Design review of a minibinder against a CopG family protein

The target, a CopG family ribbon-helix-helix protein from a Chloroflexota bacterium, presents a largely helical surface where leucine, valine, alanine and tyrosine lie among charged residues. A binder must cover the nonpolar side chains while leaving nearby charges with water or a partner.

Target sequence: MTLRLQSTLKEALTRQATKEGLSQTGLAERYLEEAVRVADHPGIVFRGGPAGRRAAVVGGPDVWEIVEAFLAEKRNASAVARYLNLPNGLVRAAVDYYADHMDEIDAWIQRNQLLADEAEAAARRRHRVAGG

Starting design, a 78-residue minibinder with three helices: SDEFDELREANKELAELLKELLELLKDIAKNGSSEETEEEVRELLKKIEEVLEEIQERFGMTEQYEPAIRVIAIIRNN

This is the structural model for those sequences.
């Protein structure tokens, strides 16, 4: 039993890594890092998607969305909670996560702003072609 | 104090155990395993599982603990 622990871990990680398209080591490190962050930040979850794996609040939006609103509302958490229809505790969890992981969340905000700017520019190009 | 503080303390214990597991697995990857390090892994997994069961029983927040549950399930079931 003892000698099979390492082999069993490698086999399980290999199966999951194949399923997710990650190296065995990369998957293990990701799950452990996420587990530590969840433990440090109650109310935060990690979930996948086309844009990539990211932090969100349980049953709610991504942390970067909440933080973007928080910054736009002059750091008024109660206003954000009303605007997004979220419990104050979950908004606080997102803001606390941001305080510890600013570079990550700022990068998500910036990425989404760039995508929005590109979409607007494309729409303006299409409008000009249509004569508009 | 209140229920939120109790969850915070349980999560702090969980985080400490998970960080210890990560460091132990890094050591095994670099230096190979021994009977002693394999026993340390088993003991850590048991402690982590107990804390997770307590959290789930008291708070019912399984989605956010999915990464930890997956790591334990992978190790324990294989």
């Amino acid at each position: 039993m003892t000698l099979r622990l390492q082999s069993t871990l490698k086999e399980a990680l290999t199966r999951q890594a194949t399923k997710e398209g990650l190296s065995q080591t990369g998957l293990a490190e990701r799950y452990l890092e996420e587990a530590v962050r969840v433990a440090d930040h109650p109310g935060i979850v990690f979930r996948g998607g086309p844009a990539g794996r990211r932090a969100a609040v349980v049953g709610g939006p991504d942390v970067w969305e909440i933080v973007e609103a928080f910054l736009a509302e002059k750091r008024n958490a109660s206003a954000v909670a009303r605007y997004l229809n979220l419990p104050n505790g979950l908004v606080r969890a997102a803001v606390d996560y941001y305080a510890d992981h600013m570079d990550e969340i700022d990068a998500w905000i910036q990425r989404n702003q760039l995508l929005a700017d590109e979409a607007e520019a494309a729409a303006r190009r299409r409008h000009r072609v249509a004569g508009g | 104090s209140d229920e939120f503080d109790e969850l915070r303390e349980a999560n702090k214990e969980l985080a400490e155990l998970l960080k210890e597991l990560l460091e132990l697995l890094k050591d095994i990857a670099k230096n190979g395993s021994s009977e002693e390090t394999e026993e340390e892994v088993r003991e850590l997994l048991k402690k982590i599982e107990e804390v997770l069961e307590e959290i789930q029983e008291r708070f019912g927040m399984t989605e956010q603990y999915e990464p930890a549950i997956r790591v334990i399930a992978i190790i324990r079931n294989n």

All structures and binding effects here are computed, not measured. Mutations are always in the binder, and target residues are identified as such.

1. Q64K+R70K changes helix 3, where Q64 hydrogen-bonds to the backbone of target G43 and contacts target V45 and V58, and R70 lies against target Y31. The mutant is predicted to bind more weakly than the starting design. No reliable pose emerges, so neither lysine can be singled out.

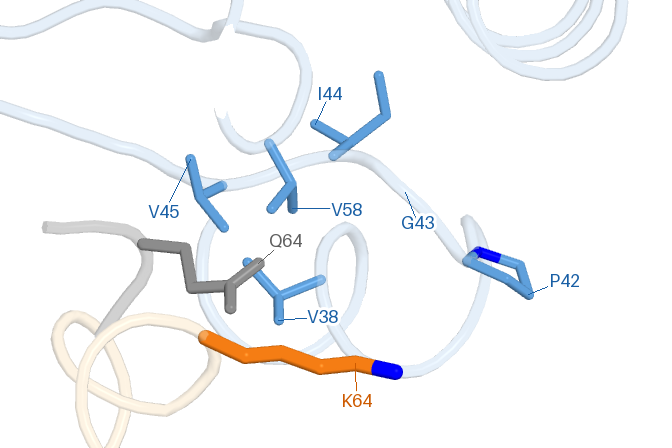
Q64K near target G43, V45 and V58, with the old side chain gray, the new one orange and target residues blue. Only one of the repeated predictions is pictured each time, with dashes for its possible hydrogen bonds; the text goes by what most predictions agree on, which may be fewer bonds.

2. A68N replaces a helix 3 alanine that only grazes target A35. It is predicted to impair binding, and the binder's placement becomes uncertain. A larger, polar side chain may be hard to accommodate beside this nonpolar patch.

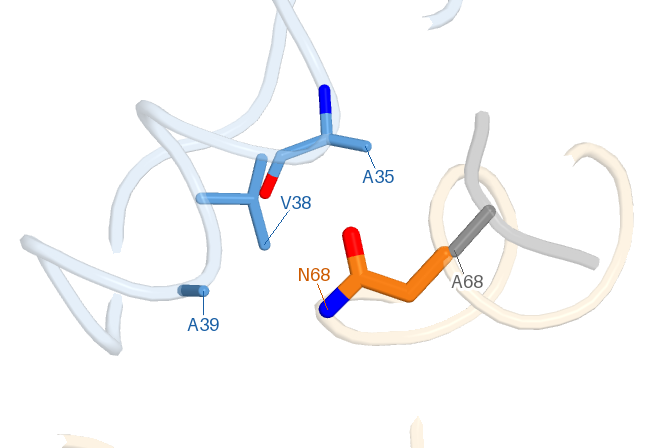
A68N beside target A35, V38 and A39.

3. N11G+E38M+R42S+R70H alters N11, which touches target A39 and P42 from helix 1, the R70 contact with target Y31, and two helix 2 residues without steady target contacts. Affinity is expected to fall. With no dependable pose, the cause remains open.

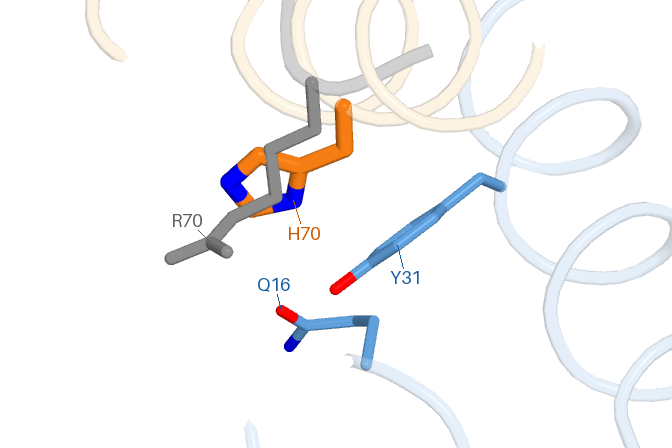
R70H near target Q16 and Y31, with the mutant laid onto the earlier design's pose.

4. N11V+E38D+R42K+Q64H again changes N11, beside target A39 and P42, and Q64, with its bond to target G43, along with the same helix 2 pair. The combination is predicted to be damaging. The complex is poorly defined, and even the conservative helix 2 changes cannot be cleared of blame.

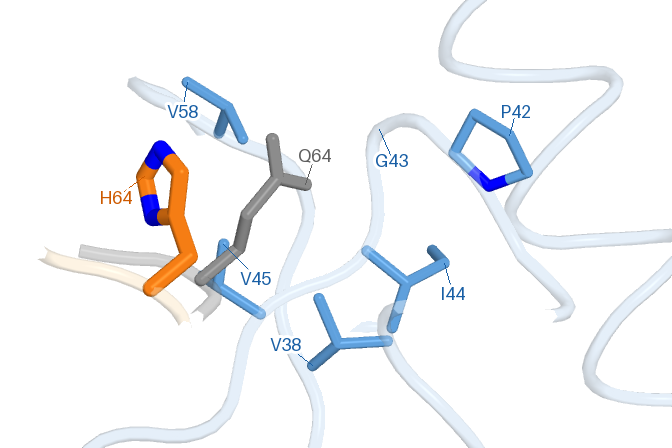
Q64H near target G43, V45 and V58.

5. L18F+S33D+E63I+V71W enlarges L18 in helix 1, which meets target L32, A35 and V36, and V71 in helix 3, which meets target Y31 and L32. E63 brushes target V58, and loop residue S33 has no steady partner. Weaker binding is predicted, without a settled pose. The new aromatic rings may crowd the target helix, though neither is tested alone.

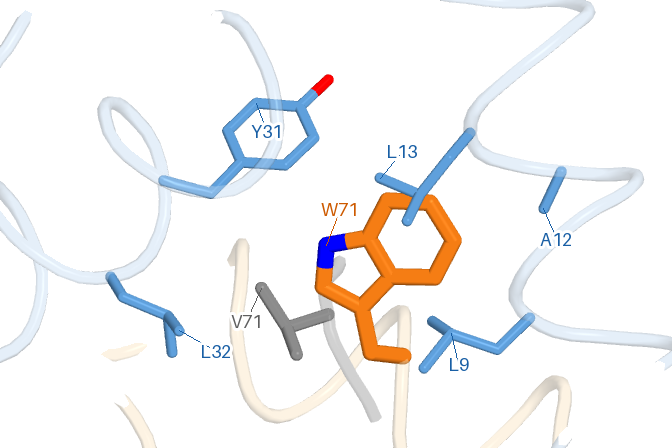
V71W beside target Y31 and L32.

6. L24T changes a helix 1 residue with no persistent target contact. It is predicted to be tolerated, with essentially no change. Threonine also stays clear of the target, and the starting design remains the running best.

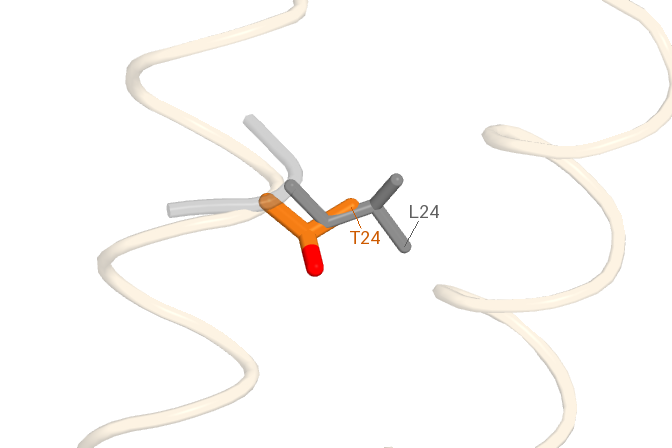
L24T, with no target residue close enough to draw.

7. K12E+L14M+K19W+I75Y changes K19, which lies against target V36 and forms a salt bridge with target D40. L14 contacts target A39, while K12 and I75 skim target A39 and L5, respectively. These mutations are expected to reduce affinity. No trustworthy pose results; tryptophan cannot keep the salt bridge, which may contribute.

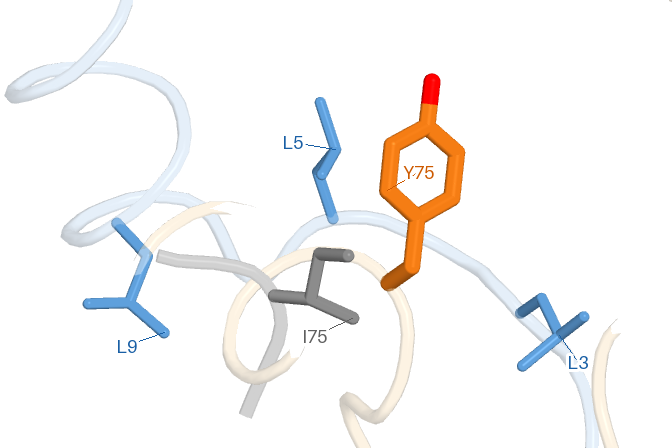
I75Y near target L3, L5 and L9.

8. V71A trims the valine facing target Y31 and L32. It is predicted to improve binding greatly and becomes the running best. Alanine keeps both partners as the pose shifts: binder R8 reaches target P42 and binder L21 reaches target L32, while binder N11 leaves target P42 and binder Y65 leaves target V38. The smaller side chain probably lets helix 3 seat more comfortably against the target.

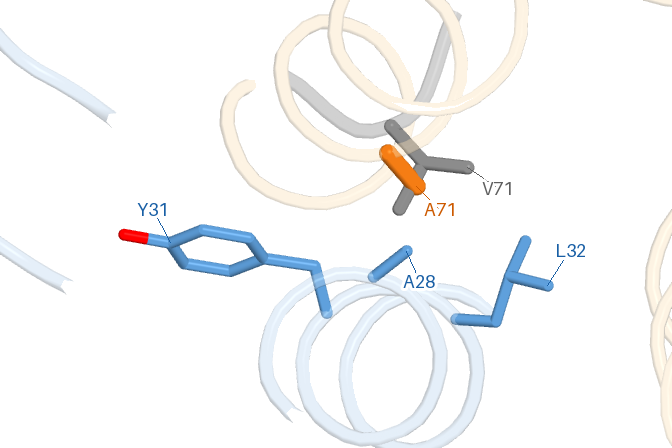
V71A beside target A28, Y31 and L32, with the old binder laid onto the new pose.

9. L7Y+K26I+E63D+N77F alters L7, against target P42, and E63, now against target V45, plus K26 and N77, which lightly touch target E29 and K10, respectively. The mutant is predicted to bind more weakly than the running best. Y7 keeps its partner, I26 and F77 make only glancing contacts, and D63 loses its hold. Binder F4, R8 and Q64 also shed contacts, though Q64 gains target V38. The shorter reach of aspartate may be part of the cost.

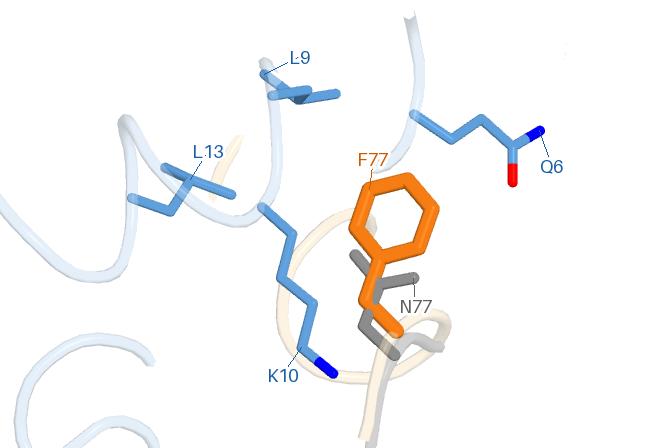
N77F near target Q6, L9, K10 and L13.

10. N11R+K26R replaces residues that contact target A39 and graze target E29, respectively. Predicted binding is about unchanged, and neither is kept. R11 hydrogen-bonds to the backbone of target V38 and touches target P42, while R26 forms salt bridges with target E29 and E33. Contacts lost by binder F4, L7 and R8 may offset these gains.

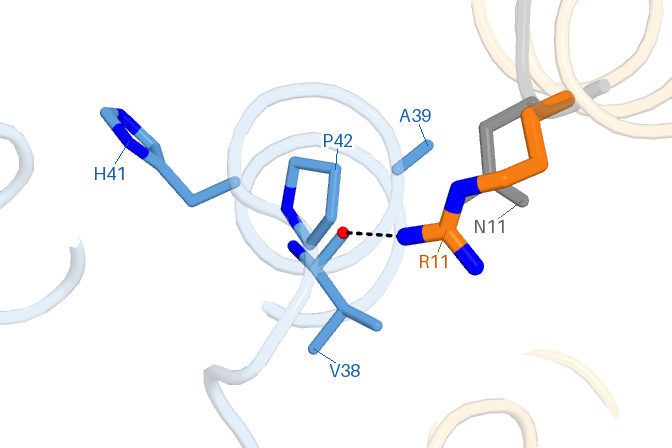
N11R near target V38, A39 and P42.

11. L18K+K26H changes the leucine now resting on target A35 and V36 and the lysine near target E29. A large loss of affinity is expected. No credible pose is found. Forcing a charge against a nonpolar patch is the likeliest cause, although the histidine may share responsibility.

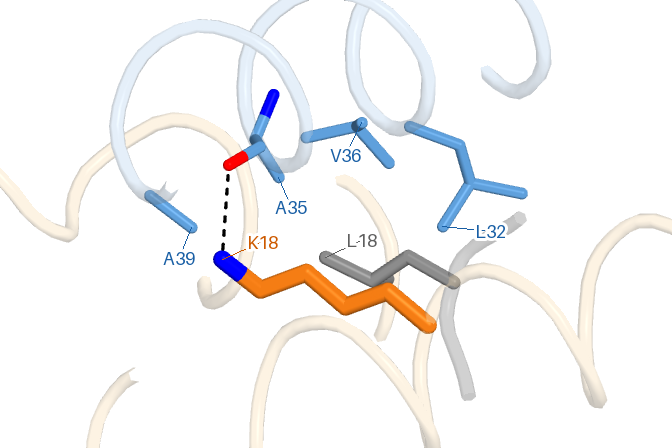
L18K facing target L32, A35, V36 and A39.

12. Q64A+N77Y replaces Q64, which contacts target G43, V45 and V58, and the loop asparagine that brushes target K10. The pair is predicted to be tolerated without benefit and is not kept. A64 retains only faint contacts, while Y77 rests against target L5 and K10. Either glutamine matters little in this pose or the tyrosine compensates.

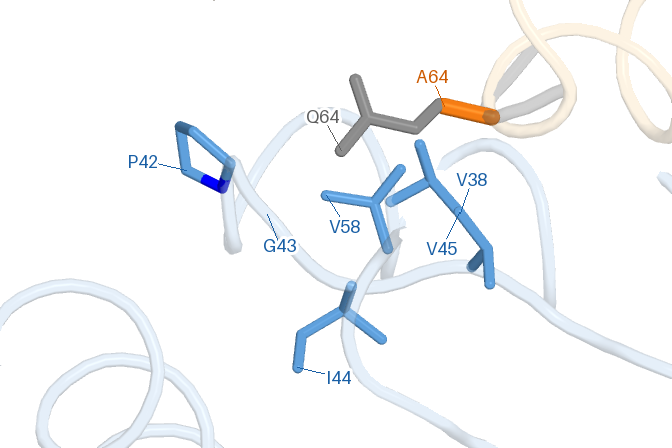
Q64A near target V38, G43, I44 and V45.

13. L21Y+E63D+Q64N+A71E changes L21, against target L32; E63 and Q64, both against target V45; and A71, against target Y31 and L32. It is predicted to impair binding severely, and the pose is unresolved. Burying glutamate where alanine fits is a plausible cause, but no mutation is isolated.

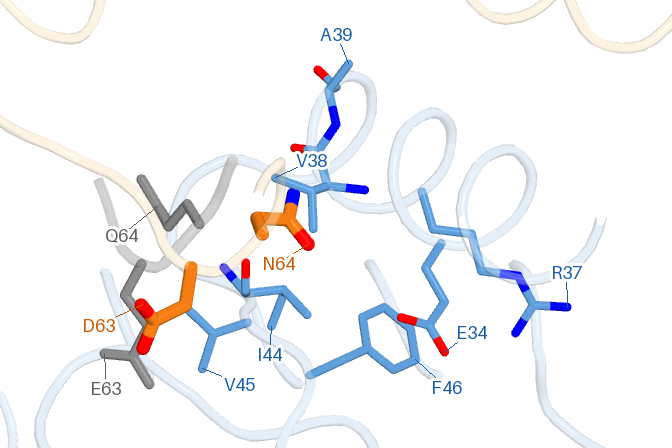
Q64N and E63D near target E34, V38 and V45, with the mutant laid onto the earlier design's pose.

14. L25Y+I74L changes L25, which just reaches target L32 from helix 1, and I74, which sits among target L13, Q24, L27, A28 and Y31. The pair is expected to enhance affinity, and this mutant becomes the running best. Y25 spreads over target T25, A28 and L32, and L74 keeps the isoleucine's partners except target Q24. Binder K26 gains a salt bridge with target E33, although binder R70 approaches the like-charged target R53. Wider nonpolar coverage and leucine's different branching may both help.

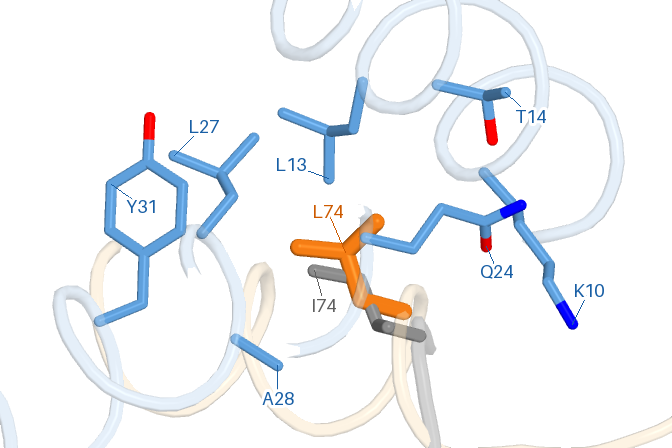
I74L among target L13, Q24, L27, A28 and Y31.

15. N11D+L21Y+A71Y+R76F changes N11, now hydrogen-bonded to the backbone of target A39; L21 and A71, both against target L32; and loop residue R76, which has a backbone hydrogen bond to target K10. Much weaker binding is predicted. D11 and F76 lose steady contact, while both tyrosines remain on target L32 and Y71 adds target A28. Bulk at binder position 71 may prop the helices apart, though the lost hydrogen bonds could also matter.

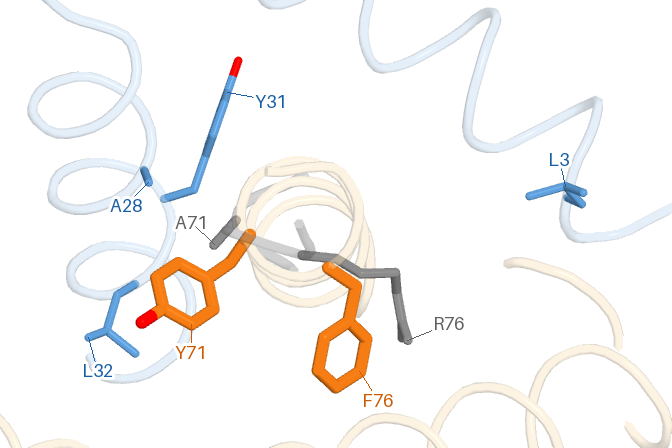
A71Y and R76F, with target L3, A28, Y31 and L32.

16. L7F+A15G+L21M+I72V alters L7, against target P42, and L21, against target L32. A15 lightly touches target A39 and D40, and I72 grazes target Q6. The set is predicted to be advantageous and is carried forward as the running best. F7 loses steady contact, M21 stays on target L32, and G15 and V72 remain marginal. Binder L22 gains target V36 and binder L52 gains target L3, but other contacts disappear, so the gain has no clear explanation.

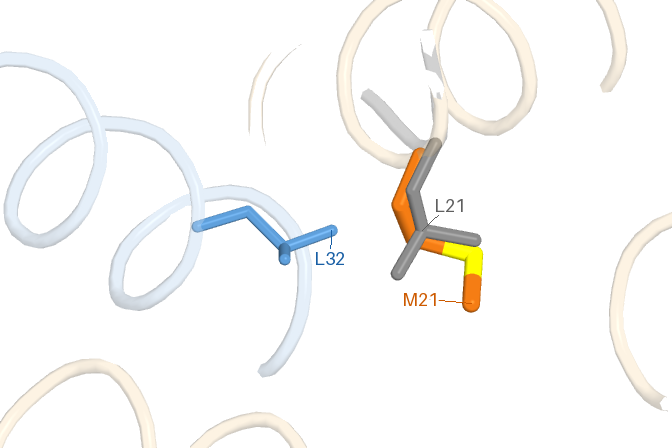
L21M beside target L32.

17. L74F enlarges the leucine lying among target L13, Q24, L27, A28 and Y31. It is expected to reduce affinity. Phenylalanine keeps the same neighbors, but binder R76 loses its contact with target Q6 and its backbone bond to target K10, which binder N77 now touches. The ring may be too bulky for the hollow, displacing the binder's tail.

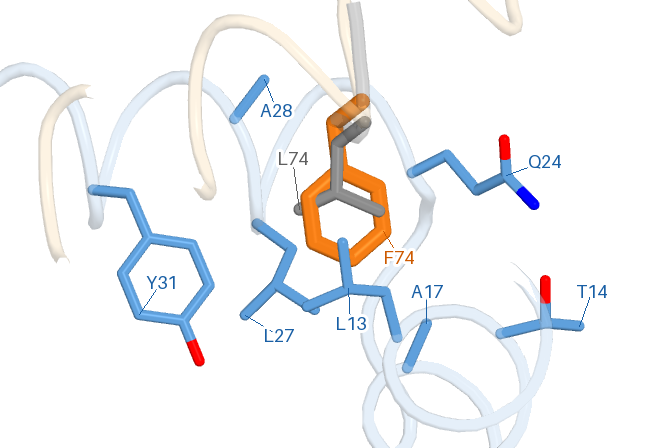
L74F among target L13, Q24, L27, A28 and Y31.

The overall best is mutant 16, carrying L7F+A15G+L21M+L25Y+V71A+I72V+I74L. It has a confidently modelled interface and is predicted to bind far more tightly than the starting design.

Final sequence: SDEFDEFREANKELGELLKEMLELYKDIAKNGSSEETEEEVRELLKKIEEVLEEIQERFGMTEQYEPAIRAVALIRNN

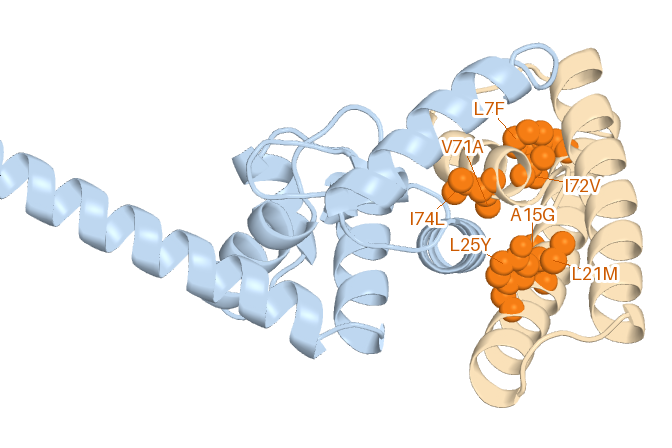
The final complex, with the target pale blue, the binder pale orange and side chains that differ from the start as orange spheres.

The predictions favor a closely fitted nonpolar interface centered on target Y31 and L32. The clearest preference is for alanine at binder position 71, facing those residues. At binder position 74, leucine is favored over phenylalanine in the hollow lined by target L13, L27, A28 and Y31. Binder L18, M21, L22 and Y25 cover the target from T25 to V36, although M21 and Y25 are supported only in combination with other mutations.

Around this core, the modelled interface pairs binder K19, E63 and E66 with target D40, R47 and R53, respectively, and the backbones of binder A73 and R76 bond to target Q6 and K10. Extra salt bridges or aromatic contacts at the rim bring no assured gain. The predictions argue against asparagine at binder position 68 and, less directly because the evidence comes from combinations, against charge or large rings at binder positions 18 and 71.